The target is a bacterial conjugal transfer protein.

Target sequence: MNTKIRSRTSFPRVLEDTLYQAYQEGKRSVDFLLLFPVKDTEREMIISQVKAHAIVLDAKWRFGTVLFTAYIRY

Starting nanobody, numbered sequentially along the chain: QLQLVESGGGLVQAGGSLRLSCTASGRLGDMGWFRQGPGKEREFVASIDSSDGSTYYADSVKGRFTISRDNAKNTLYLQMNSLKSEDTAVYYCAKIEGYYGSDPGSYNRIELVWGKGTRVTVSS

Modelled complex:
């Protein structure tokens, strides 16, 4: 499972697949590295999309638009 | 305790070129260049995978910037050509360390080891 996300087009699928796998393994959190540019104005939209997943309790940016952590809901 | 030191930044005219260097105190791994412009958040510029040497670029720099490395010197480079005013930023190199399954609570933990940064100012 790859938590390095290299494009906008792959972002939704890679996010969902990785979250599901982490959930199946009983993990509390997953770090995601974005290897594509994200505008500052897009930060809230992206984190809101992540939080909209049913198994996500919360999500937080760690380094500007570079890295965020998603926390799993059980 | 890996340390990363960037150099090569400075003031340059639009259309000009600069070469940034990042010297590591130990071996390189997966590496990237990131930048933070005035009043903005840090953003991705380019990366190079240690496994196969594959390179990746932000769309805004593709065709103008080239990431490369010299493993014998533990040094990462960013060649920046055709510079524009929007390239003005502090540039950071980073080592990307992933710890899959190493933490009982985390599926994957990513650590970024950041350099101190080097300032690039592009004037018109």
């Amino acid at each position: 499972m790859n938590t390095k996300i290299r494009s906008r087009t792959s972002f939704p699928r890679v996010l969902e697949d990785t979250l599901y796998q982490a959930y199946q393994e009983g993990k509390r959190s997953v770090d995601f590295l974005l290897l594509f540019p994200v505008k500052d104005t897009e930060r809230e939209m992206i984190i809101s999309q992540v939080k909209a997943h049913a198994i996500v309790l919360d999500a937080k940016w760690r380094f500007g638009t570079v890295l965020f952590t998603a926390y799993i809901r059980y | 305790q890996l340390q990363l030191v960037e150099s090569g930044g400075g003031l340059v005219q639009a259309g000009g070129s600069l070469r940034l260097s990042c010297t590591a105190s130990g071996r390189l791994g997966d590496m990237g260049w990131f930048r933070q412009g005035p009043g903005k958040e840090r953003e991705f510029v380019a990366s190079i995978d240690s496994s196969d040497g594959s390179t990746y670029y932000a769309d805004s720099v593709k065709g103008r910037f080239t990431i490369s490395r010299d493993n014998a010197k533990n040094t990462l480079y960013l060649q920046m050509n055709s510079l524009k005013s929007e390239d003005t930023a502090v540039y950071y190199c980073a080592k990307i360390e992933g710890y899959y399954g190493s933490d009982p609570g985390s599926y994957n933990r990513i650590e970024l080891v950041w350099g101190k940064g080097t300032r690039v100012t592009v004037s018109s």

All structures and binding effects described here are computed predictions, and none is an experimental measurement.

## Variant 1: L112Y

Leu112, near the end of the binder's CDR3 loop, rests against target Phe63. Replacing it with tyrosine is predicted to impair binding severely relative to the starting design. The variant has no reliably modelled position on the target, so its contacts cannot be read. A bulky ring with a polar hydroxyl probably fits poorly against this hydrophobic surface, and leucine stays.

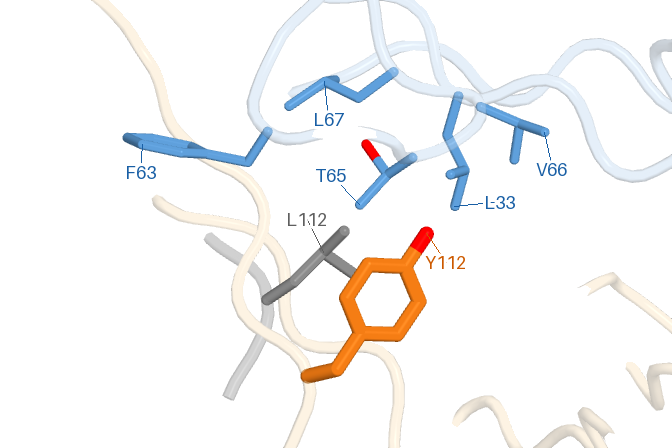
L112Y, with the old side chain in gray, the new one in orange and target Leu33, Phe63, Thr65, Val66 and Leu67 in blue. These views use one predicted model apiece and draw its polar contacts as dashes; a bond that most other predictions lack is treated as absent in the text.

## Variant 2: I96D

At the start of CDR3, binder Ile96 lies against target Leu33. With aspartate in its place, predicted affinity is far lower, and the replacement is dropped. No dependable complex emerges. The likely cost is twofold: a hydrophobic contact is removed, and a charged group that prefers water is placed beside a nonpolar side chain.

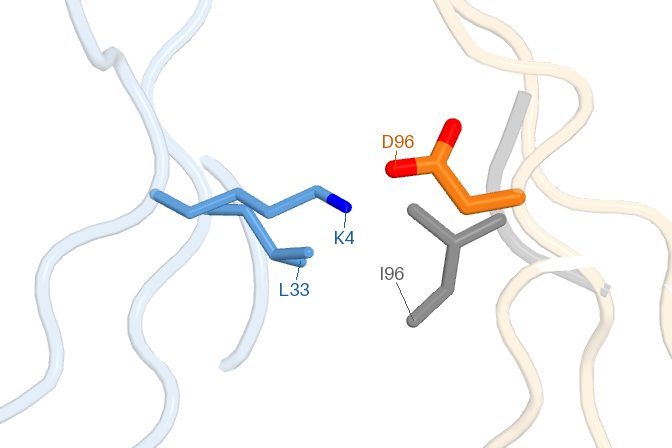
I96D, laid onto the earlier design's pose, with target Lys4 and Leu33.

## Variant 3: L112F

Phenylalanine replaces binder Leu112, the neighbor of target Phe63. This is predicted to impair binding, so the starting design remains the best design so far. The binder's placement is again uncertain. The penalty is smaller than with tyrosine, which suggests that the hydroxyl adds to the trouble, although the ring alone is a poor substitute for leucine.

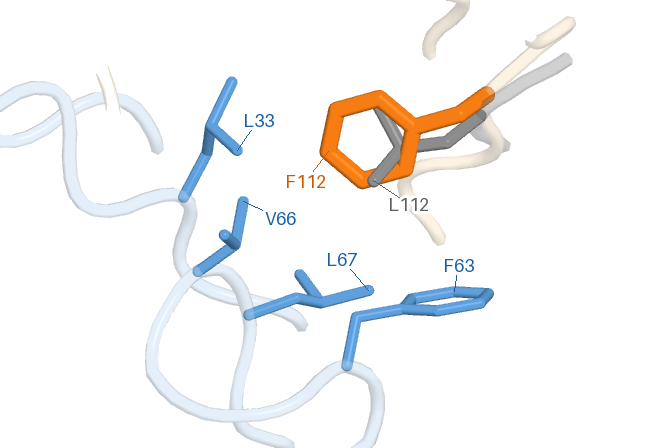
L112F beside target Leu33, Phe63, Val66 and Leu67.

## Variant 4: L112W

Binder Leu112, in contact with target Phe63, becomes tryptophan. Predicted affinity is much lower, and leucine is kept. The bound arrangement cannot be trusted well enough to assign contacts. Since tyrosine, phenylalanine and tryptophan all lose ground, the site seems to need a particular shape, which extra hydrophobic area cannot replace.

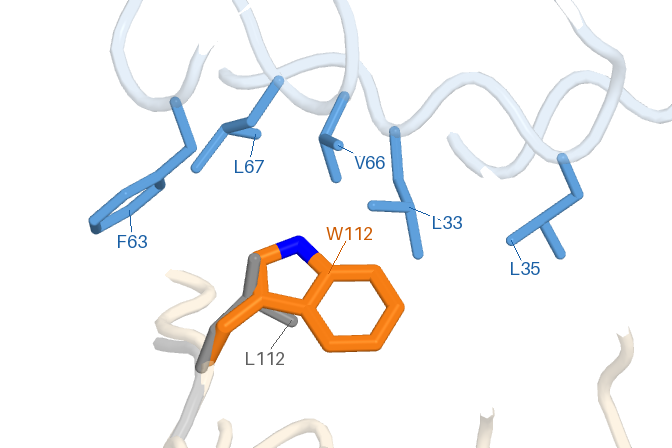
L112W, superimposed on the earlier design's pose, with target Leu33, Leu35, Phe63, Val66 and Leu67.

## Variant 5: R109S

Arg109 in the binder's CDR3 only grazes target Asp31 and is replaced with serine. Predicted affinity is about the same, and the replacement is not carried forward. Serine's contact with Asp31 is just as marginal. Nearby, binder Tyr107 gains contact with target Thr3, and binder Asn108 bonds to the Asp31 backbone through its side chain instead of its own backbone. The arginine's charge apparently contributes little, despite the acidic neighbor.

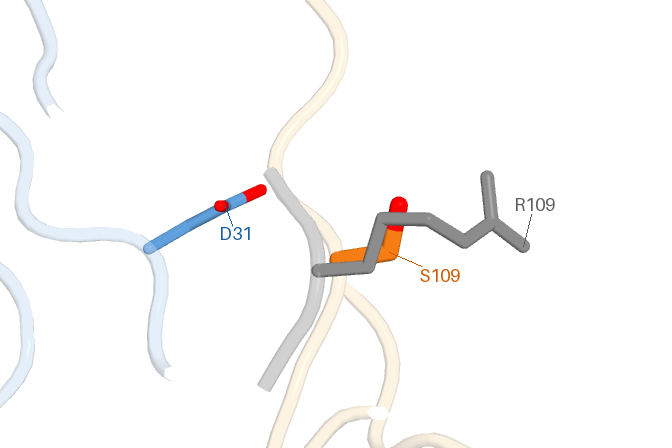
R109S next to target Asp31.

## Variant 6: G105Q

Glutamine replaces binder Gly105, a CDR3 residue in faint contact with target Arg28. Predicted binding is essentially unchanged, so glycine stays. Gln105 forms backbone hydrogen bonds with target Arg28 and Ser29, and its side chain lies against Arg28 and hydrogen bonds to it. Binder Trp114 also gains contact with target Val66. These added contacts do not explain the neutral result, though the cost of restricting a flexible glycine position may offset them.

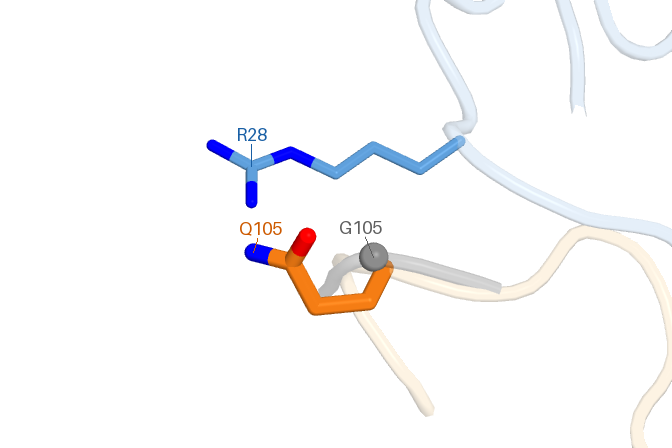
G105Q alongside target Arg28.

## Variant 7: P104Q

Binder Pro104, in CDR3, has no consistent contact with the target and is changed to glutamine. The predicted effect on binding is negligible, and proline is retained. Glutamine finds no lasting partner either. The position appears to lie outside the working interface, and the loop does not seem to depend on proline's rigidity.

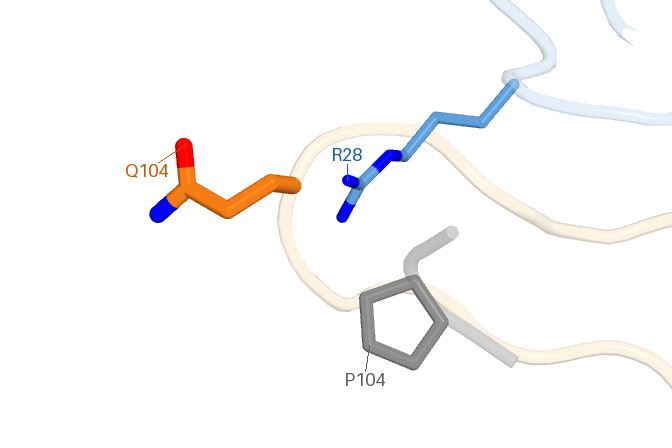
P104Q near target Arg28, with the old binder laid onto the new pose.

## Variant 8: I110H

Ile110 in the binder's CDR3 nestles among target Asp31, Phe32, Leu33 and Leu67, and its backbone hydrogen bonds to Asp31. Histidine here is predicted to impair binding greatly and is not adopted. The variant yields no credible bound structure. A flat, polar ring probably cannot fill the largely hydrophobic site that the branched isoleucine occupies.

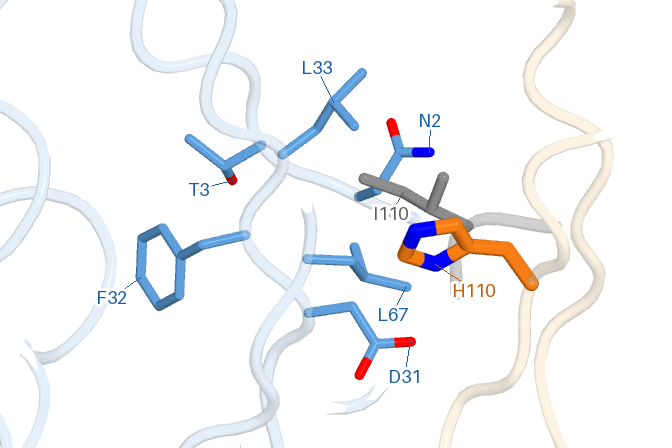
I110H among target Asn2, Thr3, Asp31, Phe32, Leu33 and Leu67.

## Variant 9: L112G

Glycine replaces binder Leu112, removing the side chain that meets target Phe63. Predicted affinity is far lower, and the starting design is still the best design so far. How this variant would sit on the target is unresolved. Together with the aromatic replacements, it suggests that position 112 needs a medium-sized aliphatic group: rings fit badly, while glycine leaves a gap and may loosen the loop.

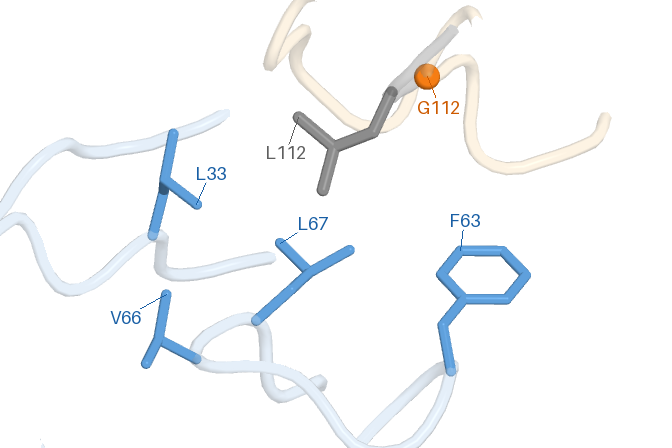
L112G with target Leu33, Phe63, Val66 and Leu67.

## Variant 10: Y100H

Binder Tyr100, in CDR3, makes no persistent target contact in the starting design. Exchanging it for histidine leaves predicted affinity about level, and tyrosine stays. His100 only brushes target Met1. Neither ring appears to contribute much to the interface in this setting.

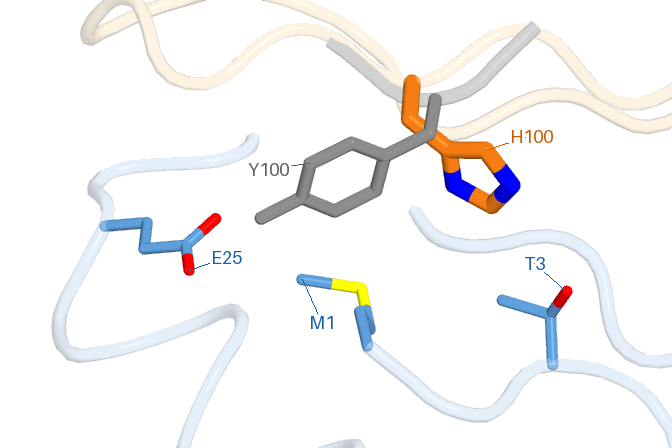
Y100H near target Met1, Thr3 and Glu25.

## Variant 11: N108S

Binder Asn108, in CDR3, pairs its backbone with that of Asp31 in a target strand. Replacing it with serine is predicted to improve binding, and this variant becomes the best design so far. Ser108 keeps the Asp31 pairing, adds a backbone hydrogen bond with target Ser29 and settles against target Val30. The smaller side chain probably lets the loop lie closer along the strand, extending the backbone pairing as in a beta sheet.

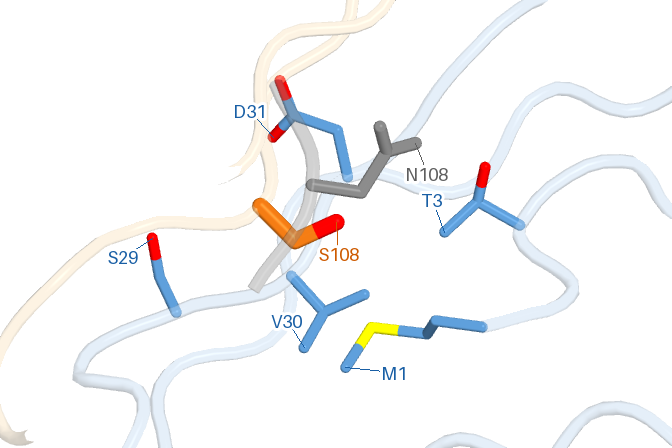
N108S with target Met1, Thr3, Ser29, Val30 and Asp31.

## Variant 12: S47R

In the design carrying N108S, arginine replaces binder Ser47, which sits just before CDR2 and lightly contacts target Arg6 and Leu35. Predicted affinity is much lower, so serine is kept. Arg47 presses against target Lys4, bringing its positive charge close to both Lys4 and Arg6. Elsewhere, binder Glu41 loses its hydrogen bond and packing with target Asp40, and binder Phe44 loses contact with target Phe36. Charge repulsion and added bulk probably shift this face of the binder.

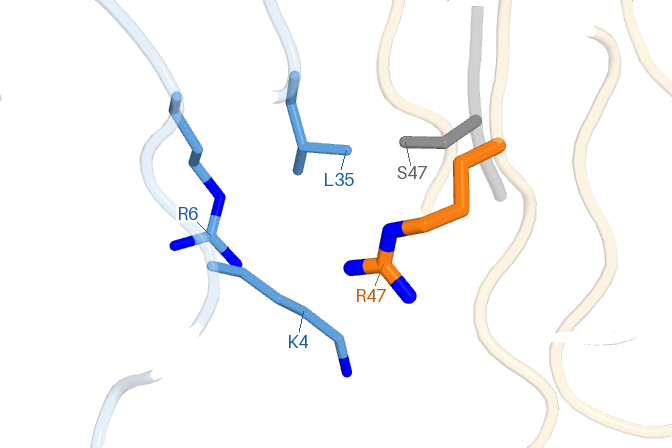
S47R beside target Lys4, Arg6 and Leu35.

## Variant 13: S108G

Binder Ser108, which touches target Val30 and pairs with the backbone of Ser29 and Asp31, becomes glycine. The replacement is predicted to impair binding, and Ser108 stays. Glycine preserves the backbone hydrogen bonds but loses the Val30 contact, while binder Leu112 loses a contact with target Leu33. Backbone pairing alone therefore seems insufficient. Serine may suit the position because it is more compact than asparagine yet offers packing and restraint that glycine lacks.

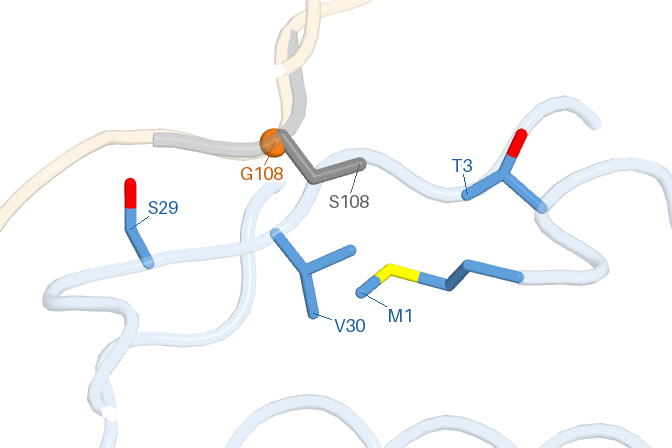
S108G with target Met1, Thr3, Ser29 and Val30.

## Variant 14: S102Q

Glutamine replaces Ser102 in the binder's CDR3, which is just within reach of target Lys27. There is no appreciable change in predicted affinity, and the replacement is left out. The longer side chain still only skims Lys27, and binder Arg42 loses contact with target Val66. Extra reach seems to offer nothing at this peripheral position.

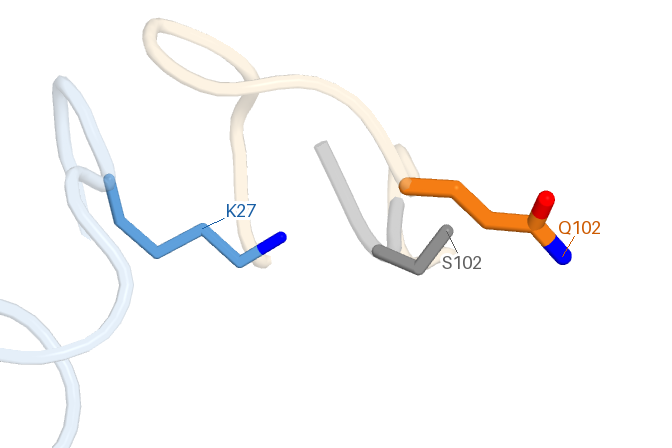
S102Q next to target Lys27.

## Variant 15: D49K

In the best design so far, Asp49 of the binder's CDR2 forms salt bridges with target Lys4 and Arg6. Reversing its charge with lysine is predicted to impair binding severely, so aspartate remains. The salt bridges vanish, Lys49 lies near the positive Arg6, and binder Arg42 no longer touches target Val66. As with S47R, the likely lesson is that this basic patch on the target repels added positive charge.

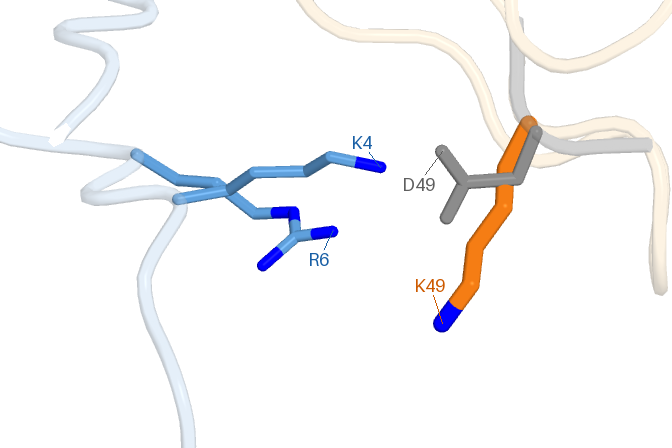
D49K with target Lys4 and Arg6.

## Variant 16: Y100R

With N108S present, binder Tyr100 rests on target Met1. When arginine takes its place, predicted affinity is lower, and tyrosine is retained. Arg100 keeps the Met1 contact and gains a salt bridge with target Glu25. However, binder Glu41 loses its salt bridge with target Arg43, and binder Arg42 loses contact with target Val66. The new pairing may draw the binder away from its framework contacts, a trade not seen with histidine in the starting design.

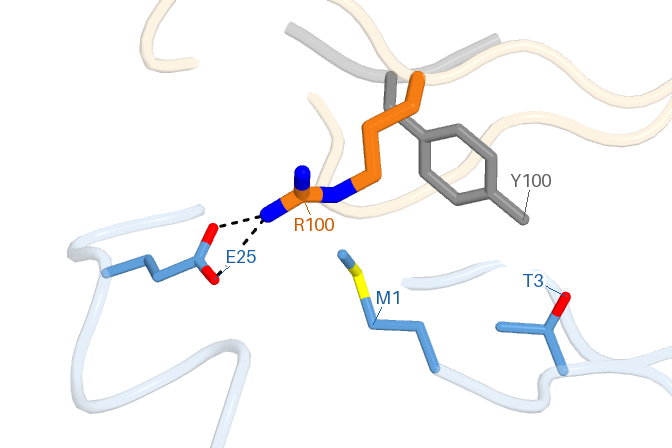
Y100R alongside target Met1, Thr3 and Glu25.

## Variant 17: Y56V

Binder Tyr56, at the far end of the CDR2 region, lies against target Arg6 and is changed to valine. Predicted binding holds roughly steady, and the best design so far keeps tyrosine. Val56 touches both Arg6 and target Leu35, but binder Asp49 loses its salt bridge with Arg6. The hydrophobic gain and the electrostatic loss may cancel.

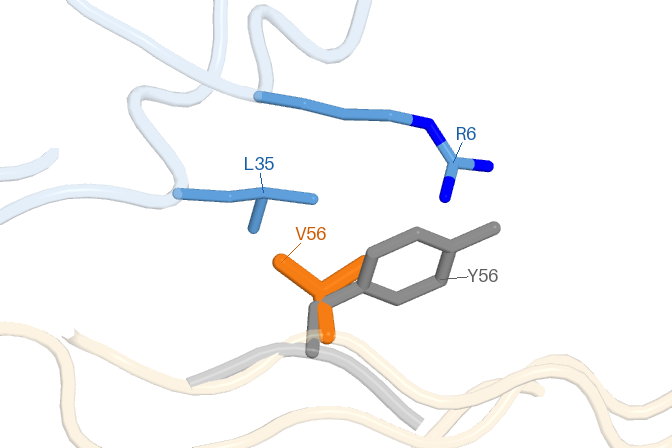
Y56V beside target Arg6 and Leu35.

## Variant 18: Y107S

Serine replaces binder Tyr107, a CDR3 residue that leans on target Arg28. Predicted affinity is higher, and the replacement is kept alongside N108S. Ser107 sits against target Ser29 and hydrogen bonds to it, while binder Arg42 gives up its contact with target Val66. A small polar side chain probably fits along the target strand better than a large ring does.

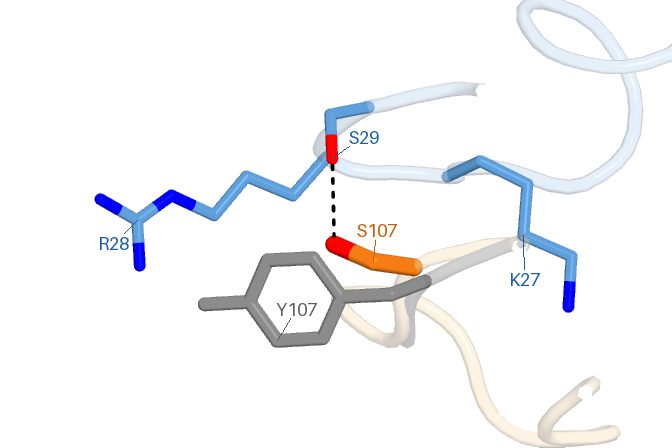
Y107S with target Lys27, Arg28 and Ser29.

## The resulting design and the target's preferences

The best design overall carries Y107S and N108S, and its predicted affinity is far higher than that of the starting design.

Its sequence is: QLQLVESGGGLVQAGGSLRLSCTASGRLGDMGWFRQGPGKEREFVASIDSSDGSTYYADSVKGRFTISRDNAKNTLYLQMNSLKSEDTAVYYCAKIEGYYGSDPGSSSRIELVWGKGTRVTVSS

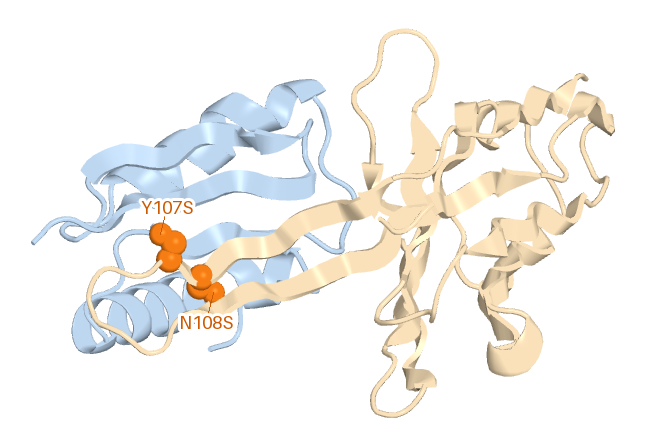
The whole final complex, with the target in pale blue, the binder in pale orange and the side chains changed by Y107S and N108S as orange spheres.

The predictions favor a CDR3 that runs closely along the target from Gly26 to Asp31. Binder Gly101, Gly105, Ser106, Ser108 and Ile110 all hydrogen bond to this stretch through their backbones. Serine is the preferred side chain among those tried at 107 and 108, where it meets target Ser29 and Val30 respectively. The larger original residues do less well, as does glycine at 108.

They also favor branched aliphatic side chains on the target's hydrophobic strand surface. Binder Ile96, Ile110 and Leu112 all meet target Leu33 in the final design, and Ile110 also reaches Phe32 and Leu67. Aspartate at 96, histidine at 110, and aromatics or glycine at 112 are best avoided. Binder Phe34, Phe44 and Trp114 extend the packing to target Val66, Leu35 with Phe36, and Phe63 respectively, though no variant tests them.

Near target Lys4 and Arg6, the predictions favor keeping an acidic residue at binder position 49 and avoiding positive charge at 47 and 49. Binder Asp30 and Glu41, also untested, add salt bridges with target Lys4 and Arg43. The replacements tried at binder positions 56, 102, 104, 105 and 109 make little difference, and position 100 tolerates histidine but fares worse with arginine. New contacts at these positions do not by themselves raise predicted affinity, which depends more on a closely fitting CDR3, intact hydrophobic packing and matched charges.